A nanobody against a SPOR domain from Rhodobacterales

A proline sits on a strand of this target, a SPOR domain-containing protein from Rhodobacterales, offering a small nonpolar ring beside a helix. Around it lie hydrophobic side chains and scattered charges, which the starting nanobody meets with its three binding loops, CDR1, CDR2 and CDR3.

Target sequence: MQDVDPDTIPAGTRLVQLGAYDSPDVAKQEWDRLAARFGDYLAGKSRVIQLAESGGRNFYRLRAMGFADINDSRRFCSALVAERAECIPVSAK

Starting nanobody: QVQLQESGGGLVQAGGSLRLSCAGSGRFSDSFAIAWFRQAPGKEREFVSSIRWFSGKAVYRDSVKGRFTIARDNAANAVYLQMNSLKPEDTAVYYCAAEDFEDDEYYWGQGTQVTVSS

The predicted pose of the binder on its target:
């Protein structure tokens, strides 16, 4: 598992969003839970924790990086959604 | 940028049904959630229902659960709100909205009037 600084990710890079949380520590804990549950899918993916703001409140997006294209990220999210986990294919801005 | 167009509103008697449609001018992306809001005269706009475009996961306000069903149609690039067992208190302008999780932007339609007579 490799942490990637969201500021270094080129725009258009295919990512998935796994959730949004009140702190980076909660996002890291959720990653560990997901990695235990979905180890085969998350193996080789990089963890991205990105600060965001909406409605004047800060929150942290938990994302994964390491997808070749949109079809790859869609297949990943379809697998998680089939097991009732949150997953949204997104692009880096 | 996506422009949203609602349709399907109208006048219906209590206990009746209507189906609202929300069509996008461009394809909804995997990062979209499409929602219905409503606003009655003199009241604040309130959430009714939403659906995640990629997964199809739906959420409902408690007062409409069991009466309203939200669904997506990928081929038509549209979201529908099936409204059954309508009550006079459901009278409002219904707005389609889209949230794009990639940019935290909201897009709003112009609204469609639903009037439920007793």
């Amino acid at each position: 598992m490799q942490d990637v600084d969201p500021d270094t990710i080129p725009a258009g890079t295919r990512l998935v969003q796994l959730g949004a949380y009140d702190s980076p520590d909660v996002a890291k804990q959720e990653w560990d839970r997901l990695a235990a549950r979905f180890g085969d899918y998350l193996a080789g993916k990089s963890r991205v924790i990105q600060l965001a703001e909406s409605g004047g409140r800060n929150f942290y997006r938990l994302r994964a990086m390491g997808f070749a294209d949109i079809n790859d990220s869609r297949r990943f999210c379809s697998a998680l959604v089939a097991e009732r986990a949150e997953c949204i294919p997104v692009s880096a801005k | 940028q996506v422009q949203l167009q609602e349709s399907g509103g109208g006048l219906v008697q209590a206990g009746g049904s209507l189906r609202l449609s929300c069509a996008g001018s461009g394809r909804f992306s995997d990062s979209f959630a499409i929602a219905w809001f409503r606003q009655a005269p003199g009241k604040e706009r309130e959430f009714v229902s939403s659906i995640r475009w990629f997964s199809g996961k739906a959420v409902y306000r408690d007062s409409v659960k069991g009466r309203f069903t939200i669904a997506r149609d990928n081929a038509a690039n549209a979201v529908y709100l099936q409204m059954n067992s309508l009550k006079p208190e459901d009278t409002a302008v219904y707005y389609c909205a889209a949230e794009d999780f990639e940019d935290d932007e909201y897009y709003w339609g112009q609204g469609t009037q639903v009037t439920v007579s007793s």

Residues are numbered sequentially along each chain, not by an antibody scheme. Every structure and outcome here is a computed prediction, plausible but untested by experiment. Each mutant is compared with the baseline, the best design up to that point, and substitutions are always in the binder.

The first mutant has tryptophan in place of Asp30 in CDR1 and lysine in place of Phe101 in CDR3. The predicted effect is strongly negative. In the baseline, Asp30 forms a salt bridge with the target's Arg74 and rests on that proline, Pro89, while Phe101 lies against the target's Ile88. The mutant has no reliable pose, and either substitution could be responsible.

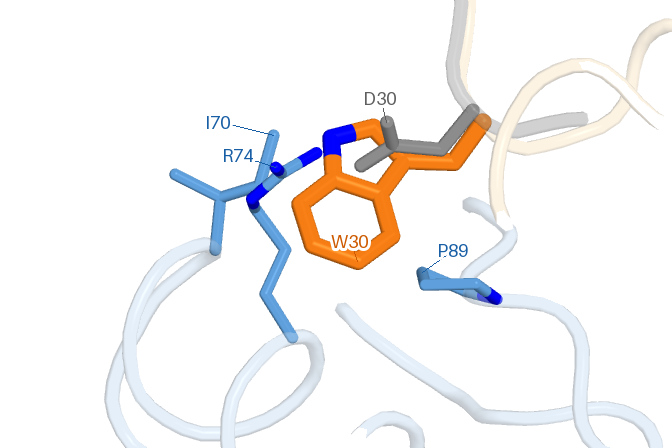
Tryptophan in place of Asp30, overlaid on the baseline pose near target Ile70, Arg74 and Pro89, with the old side chain gray, the new one orange and target residues blue. In every panel, a dashed line is a polar contact in that particular model; some don't hold up in repeat predictions, and the text doesn't count them.

With tyrosine in place of Phe54 in CDR2, the predicted effect is negative. Phe54 nestles among the target's helical Arg74, Cys77, Ser78 and Val81, and reaches Pro89. Tyrosine adds only a hydroxyl, yet the model cannot place this mutant with confidence. Perhaps the patch leaves little room for a polar tip.

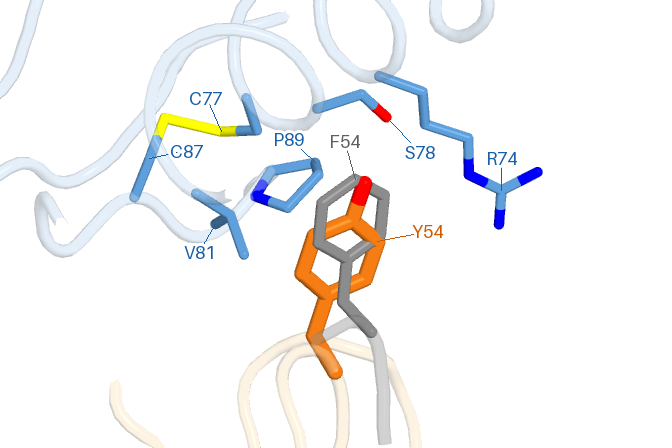
Tyrosine in place of Phe54, with target Arg74, Cys77, Ser78, Val81 and Pro89.

Pairing tyrosine in place of Phe54 with leucine in place of Phe101 has a strongly negative predicted effect. Again no dependable pose emerges. The pair fares worse than tyrosine alone, suggesting that leucine is a poor stand-in for the ring against target Ile88.

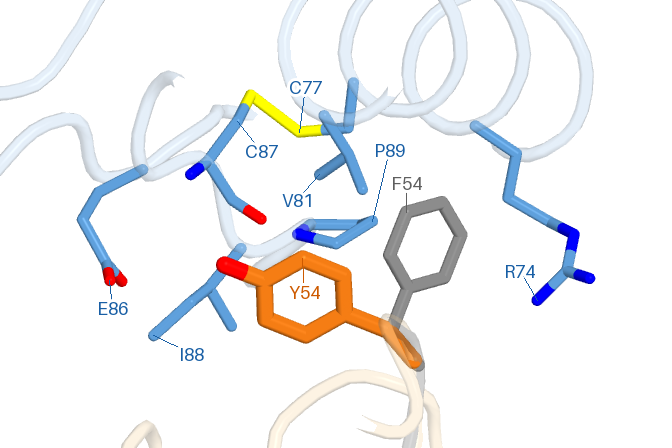
Tyrosine in place of Phe54, overlaid on the baseline pose near target Cys77, Val81 and Pro89.

Proline in place of Asp103 in CDR3 gives a negative prediction. Asp103 only grazes the target's Lys93, so its contacts hardly explain why the pose becomes uncertain. Proline restricts the backbone and may distort the loop.

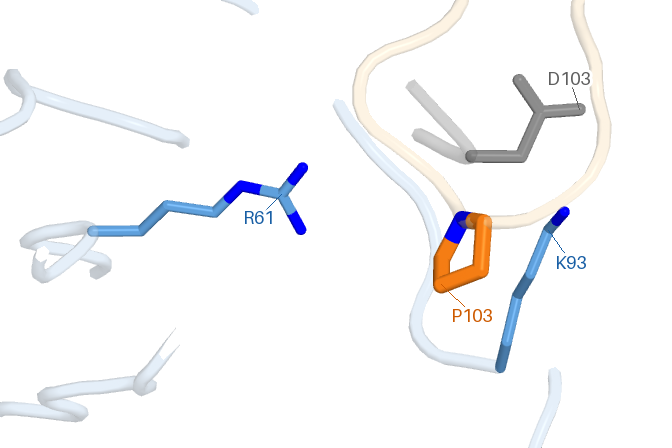
Proline in place of Asp103, with target Arg61 and Lys93.

For valine in place of Asp104, also in CDR3, the predicted effect is neutral. A salt bridge with the target's Arg61 gives way to packing against its Ser54 and Phe59. The trade seems even, and the baseline stays.

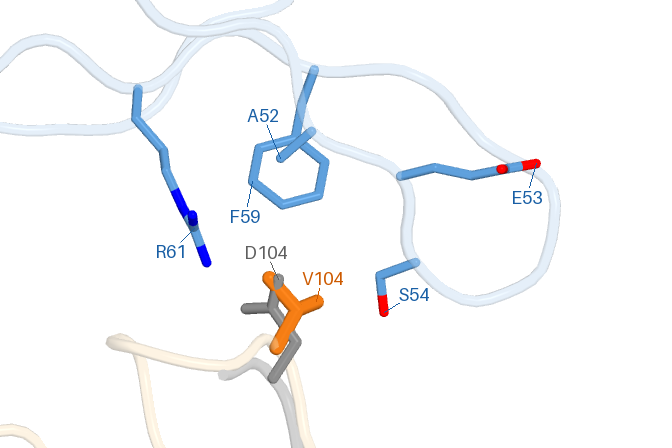
Valine in place of Asp104, with target Ser54, Phe59 and Arg61.

Glutamine in place of Asp30 has a large negative predicted effect, and the binding geometry is unresolved. Glutamine is longer and uncharged, so it cannot reproduce the salt bridge with target Arg74. A short acid appears to suit this spot.

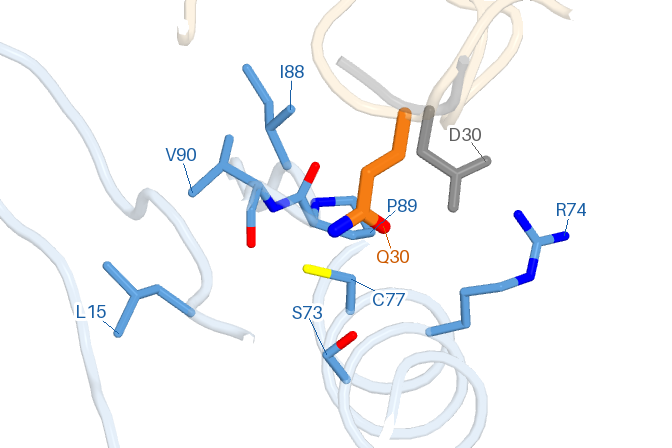
Glutamine in place of Asp30, overlaid on the baseline pose near target Arg74 and Pro89.

With isoleucine in place of Ser31 in CDR1, the prediction is sharply negative. Ser31 just brushes the target's Ile88, Pro89 and Val90. Such neighbors might seem to invite a hydrophobic group, but no trustworthy pose results, possibly because a branched side chain crowds the strand.

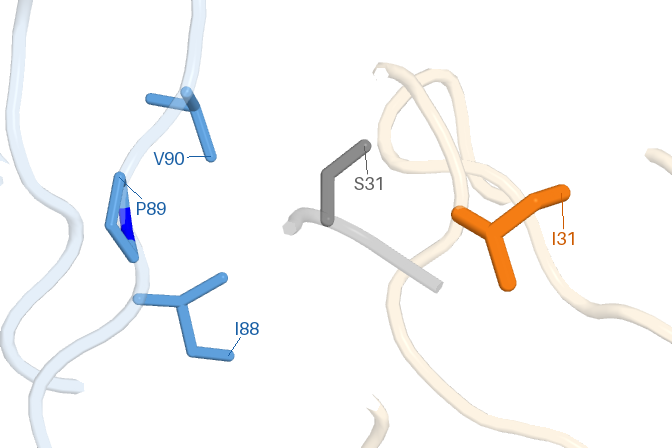
Isoleucine in place of Ser31, overlaid on the baseline pose near target Ile88, Pro89 and Val90.

Lysines in place of both Arg52 and Ser55 in CDR2 produce a strongly negative predicted effect. In the baseline, Arg52 pairs with the target's Glu86 and Ser55 sits against its Val81. Lysine keeps the charge at the first position but changes its geometry, and adds bulk and charge at the second. The pose is uncertain, and the two effects cannot be separated.

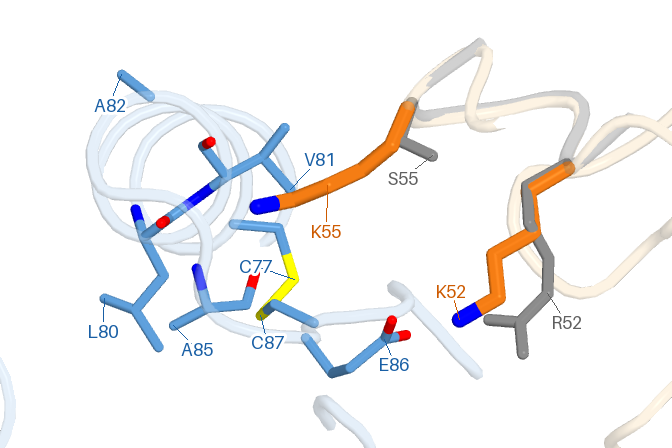
Lysines in place of Arg52 and Ser55, overlaid on the baseline pose near target Val81 and Glu86.

For asparagine in place of Asp104, the predicted effect is positive. The salt bridge with target Arg61 becomes a hydrogen bond, and the side chain now packs against target Ser54. Valine has already suggested that the charge is dispensable, and the amide seems to combine packing with a polar link. This mutant becomes the baseline.

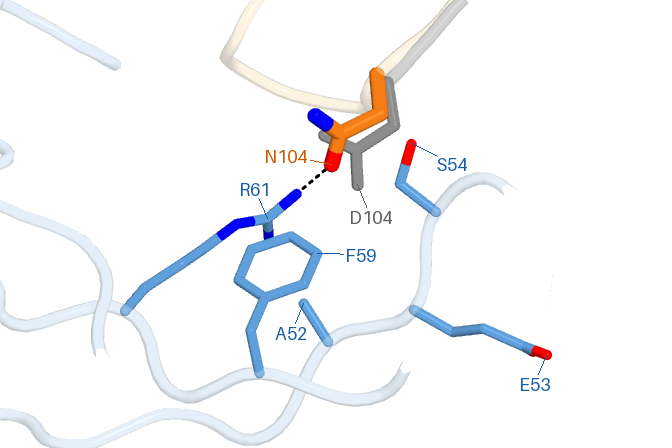
Asparagine in place of Asp104, with target Ser54, Phe59 and Arg61.

Lysine in place of Tyr106 in CDR3 has a positive predicted effect. The tyrosine makes no lasting contact, whereas the long, flexible lysine donates a hydrogen bond to target Ser54. The backbone of binder Glu102 also gains a hydrogen bond to target Arg63, so the loop may be better seated. Lys106 joins Asn104 in the baseline.

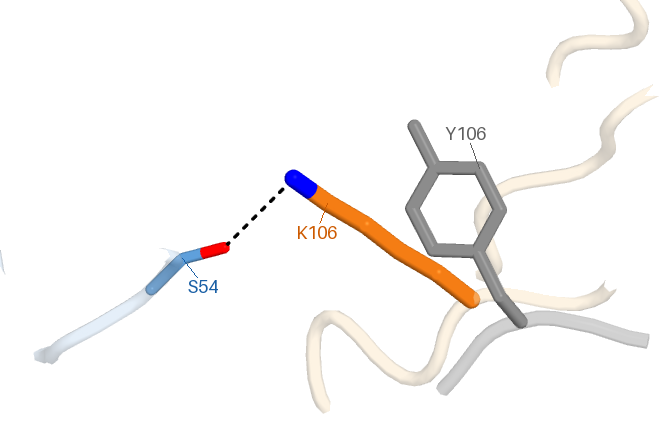
Lysine in place of Tyr106, with target Ser54.

Leucine in place of Arg52 draws a strongly negative prediction. It packs on target Ile88 but gives up the salt bridge with Glu86. Although the binder's Phe101 gains a backbone hydrogen bond to target Arg61, its Phe54 loses target Ser78, its Glu102 loses Arg63, and its Asn104 loses Ser54. The arginine may help position the whole interface.

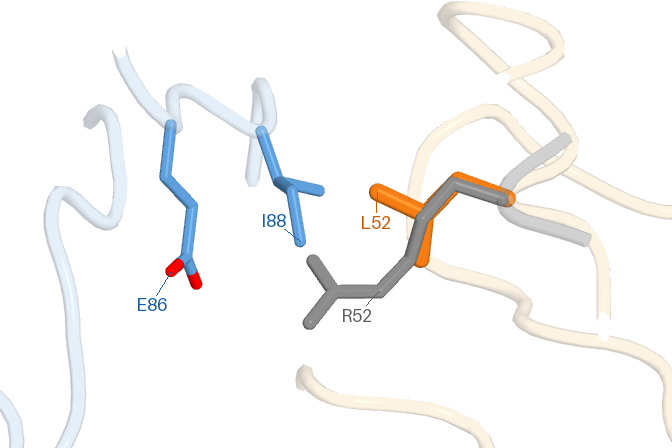
Leucine in place of Arg52, with target Glu86 and Ile88.

When lysine stands in place of Phe101, the predicted effect is strongly negative. Lysine still touches target Ile88 and adds a salt bridge with Glu86, while its backbone hydrogen bond moves from target Arg63 to Gln17. Binder Glu102 gains a salt bridge with Arg63 but loses its hydrogen bonds involving the backbone, to Arg63 and Ser91, and binder Ser55 leaves target Val81. New charge pairs apparently do not make up for the ring and the contacts lost with it.

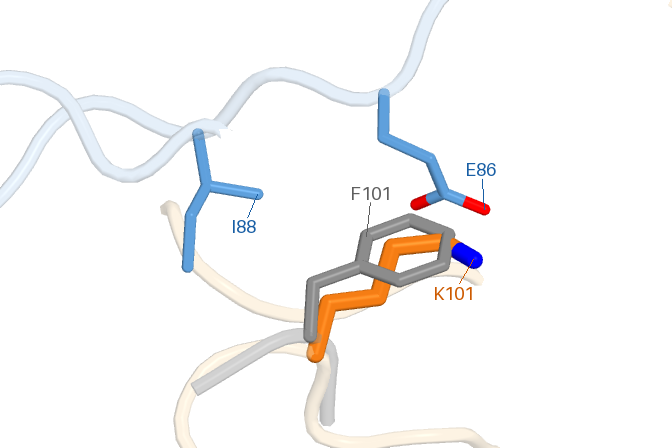
Lysine in place of Phe101 near target Glu86 and Ile88, with the old binder overlaid on the new pose.

Serines in place of Ala33 in CDR1 and Glu102 in CDR3 give a positive predicted effect. Position 33 has no stable target contact in either form. Ser102 keeps the hydrogen bonds to Arg63 and the Ser91 backbone and still touches Lys93, while giving up the salt bridge with Lys93 and the packing on Val90 and Ser91. Binder Ser31 now packs on target Val90, and binder Arg52 on Ile88. A smaller residue may let the loops settle closer, but neither substitution is tested alone. Both enter the baseline.

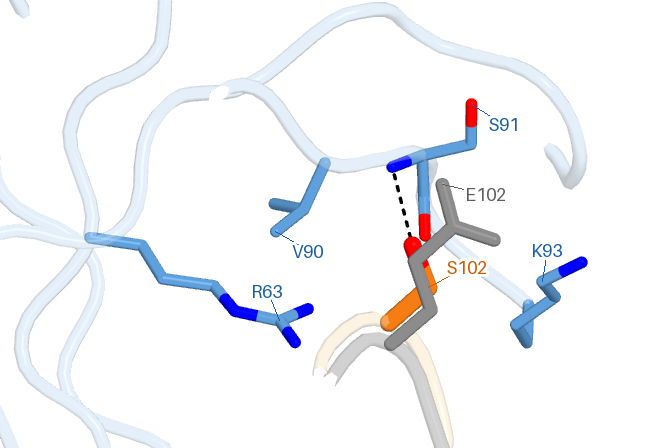
Serine in place of Glu102, with target Arg63, Val90, Ser91 and Lys93.

Tyrosine in place of Phe32 in CDR1, together with lysine in place of Phe101, is predicted to have a negative effect. Neither ring at position 32 holds a target contact. Lys101 stays on Ile88 and again trades Arg63 for Gln17. Binder Phe54 picks up target Val81, but Ser102 loses its hydrogen bond to Ser91, echoing the earlier disturbance with Lys101.

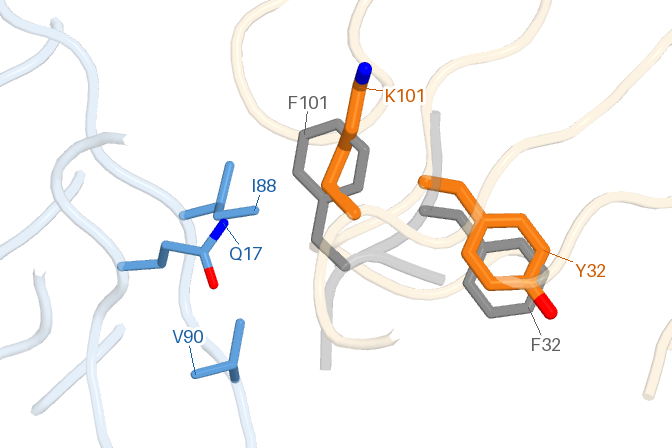
Lysine in place of Phe101 and tyrosine in place of Phe32, with target Gln17, Ile88 and Val90.

On the present baseline, leucine in place of Arg52 has a negative predicted effect. Arginine now both pairs with target Glu86 and packs on Ile88, and leucine keeps only the packing. Binder Ser102 gains contact with target Ser91 but lets go of Arg63 and Lys93.

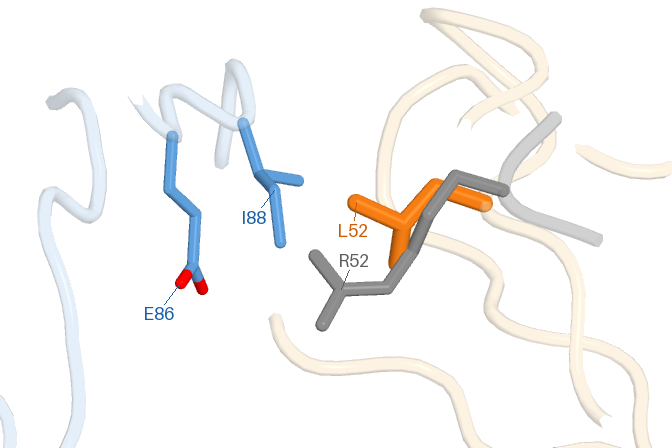
Leucine in place of Arg52, with target Glu86 and Ile88.

The prediction for leucine in place of Phe54 is strongly negative. Phe54 here covers target Arg74, Cys77, Ser78 and Pro89, and the mutant finds no convincing pose. Taken with the tyrosine result, this suggests that the patch needs a flat, wholly nonpolar ring.

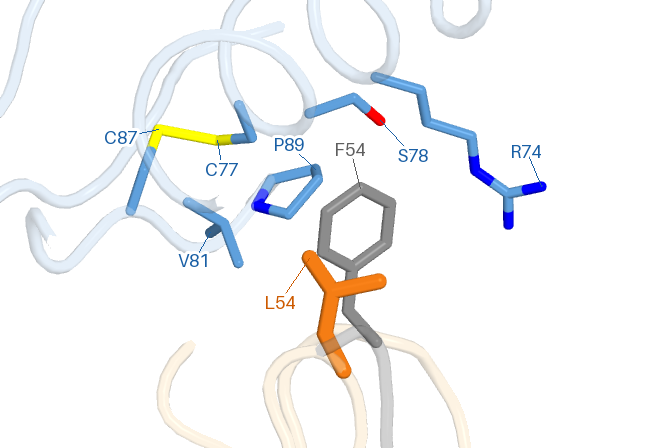
Leucine in place of Phe54, with target Arg74, Cys77, Ser78, Val81 and Pro89.

Combining tyrosine in place of Phe32 with leucine in place of Arg52 yields a negative predicted effect. Tyr32 stays out of the interface. As with leucine alone, the salt bridge to target Glu86 disappears and binder Ser102 loses Arg63 and Lys93, so the tyrosine offers no rescue.

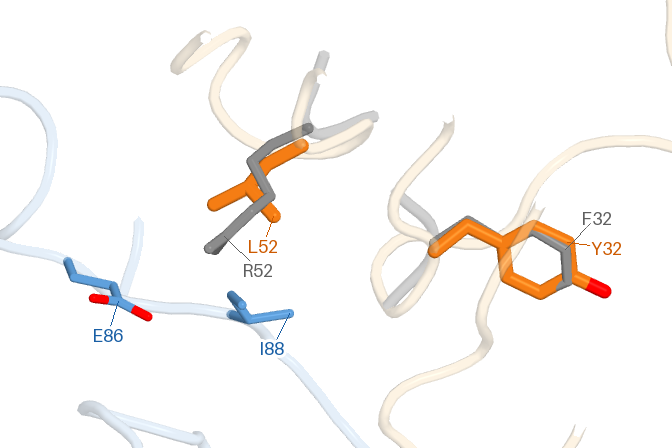
Leucine in place of Arg52 and tyrosine in place of Phe32, with target Glu86 and Ile88.

By itself, tyrosine in place of Phe32 is neutral in the prediction, and the baseline stays. Neither residue engages the target steadily. This points to Lys101 and Leu52 as the likely liabilities in the earlier pairs.

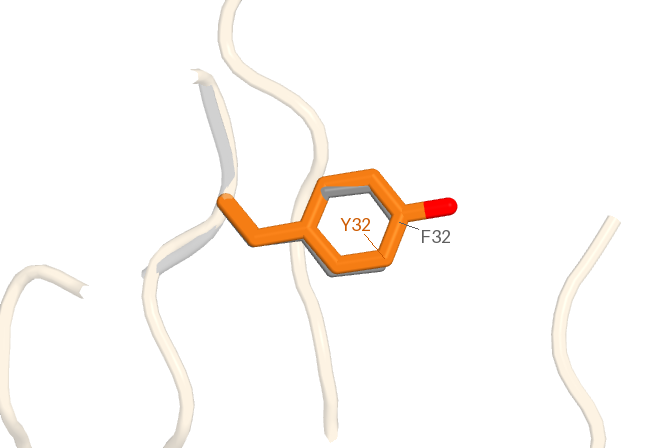
Tyrosine in place of Phe32, with no target residue near enough to draw.

With proline in place of Asn104, the predicted effect is strongly negative. Proline loses the packing on target Ser54 and the hydrogen bond to Arg61, which it now only skims. Binder Ser102 also loses Arg63 and Lys93. Since valine is tolerated without that hydrogen bond, the lost packing and a constrained backbone are likelier causes.

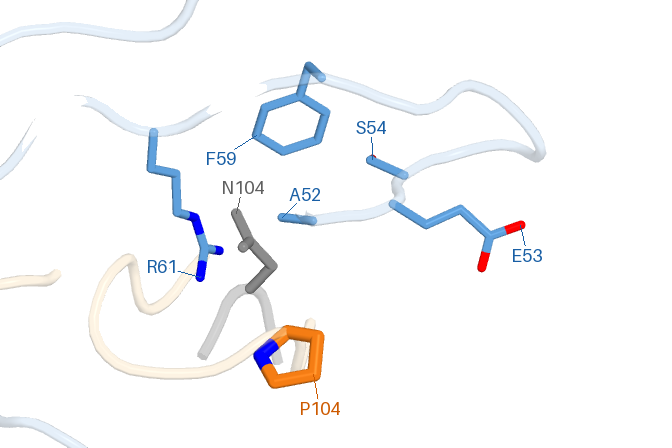
Proline in place of Asn104, with target Ser54, Phe59 and Arg61.

The best design overall carries Ser33, Ser102, Asn104 and Lys106. It is predicted to be far better than the start, and its interface is modelled with confidence.

Final nanobody: QVQLQESGGGLVQAGGSLRLSCAGSGRFSDSFSIAWFRQAPGKEREFVSSIRWFSGKAVYRDSVKGRFTIARDNAANAVYLQMNSLKPEDTAVYYCAAEDFSDNEKYWGQGTQVTVSS

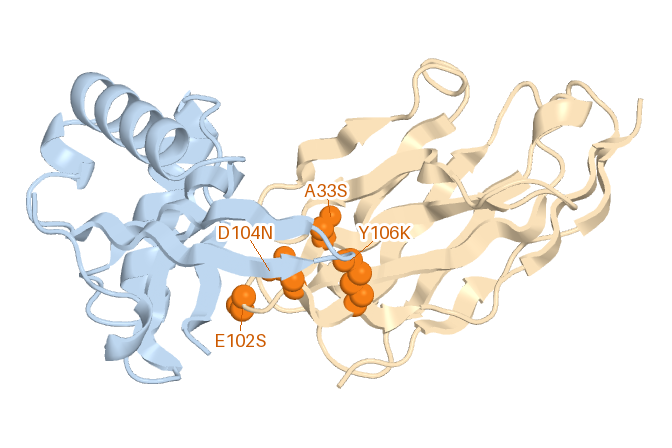
The final complex, with the target pale blue, the binder pale orange and side chains that differ from the start as orange spheres.

For this target, the predictions favor a binder built around four anchors: phenylalanine at 54 between the target's helix and Pro89, aspartate at 30 against Arg74, arginine at 52 against Glu86 and Ile88, and phenylalanine at 101 on Ile88. Around them, they favor small serines at binder positions 31 and 102, the latter tested only alongside Ser33, with CDR3 hydrogen-bonded to target Arg63 and Ser91. Asparagine at 104 and lysine at 106 suit the edge formed by target Ser54 and Arg61. The predictions weigh against proline at 103 or 104, bulk at 31, paired lysines at 52 and 55, and replacing an anchor, even with a chemically similar residue or one that adds a salt bridge.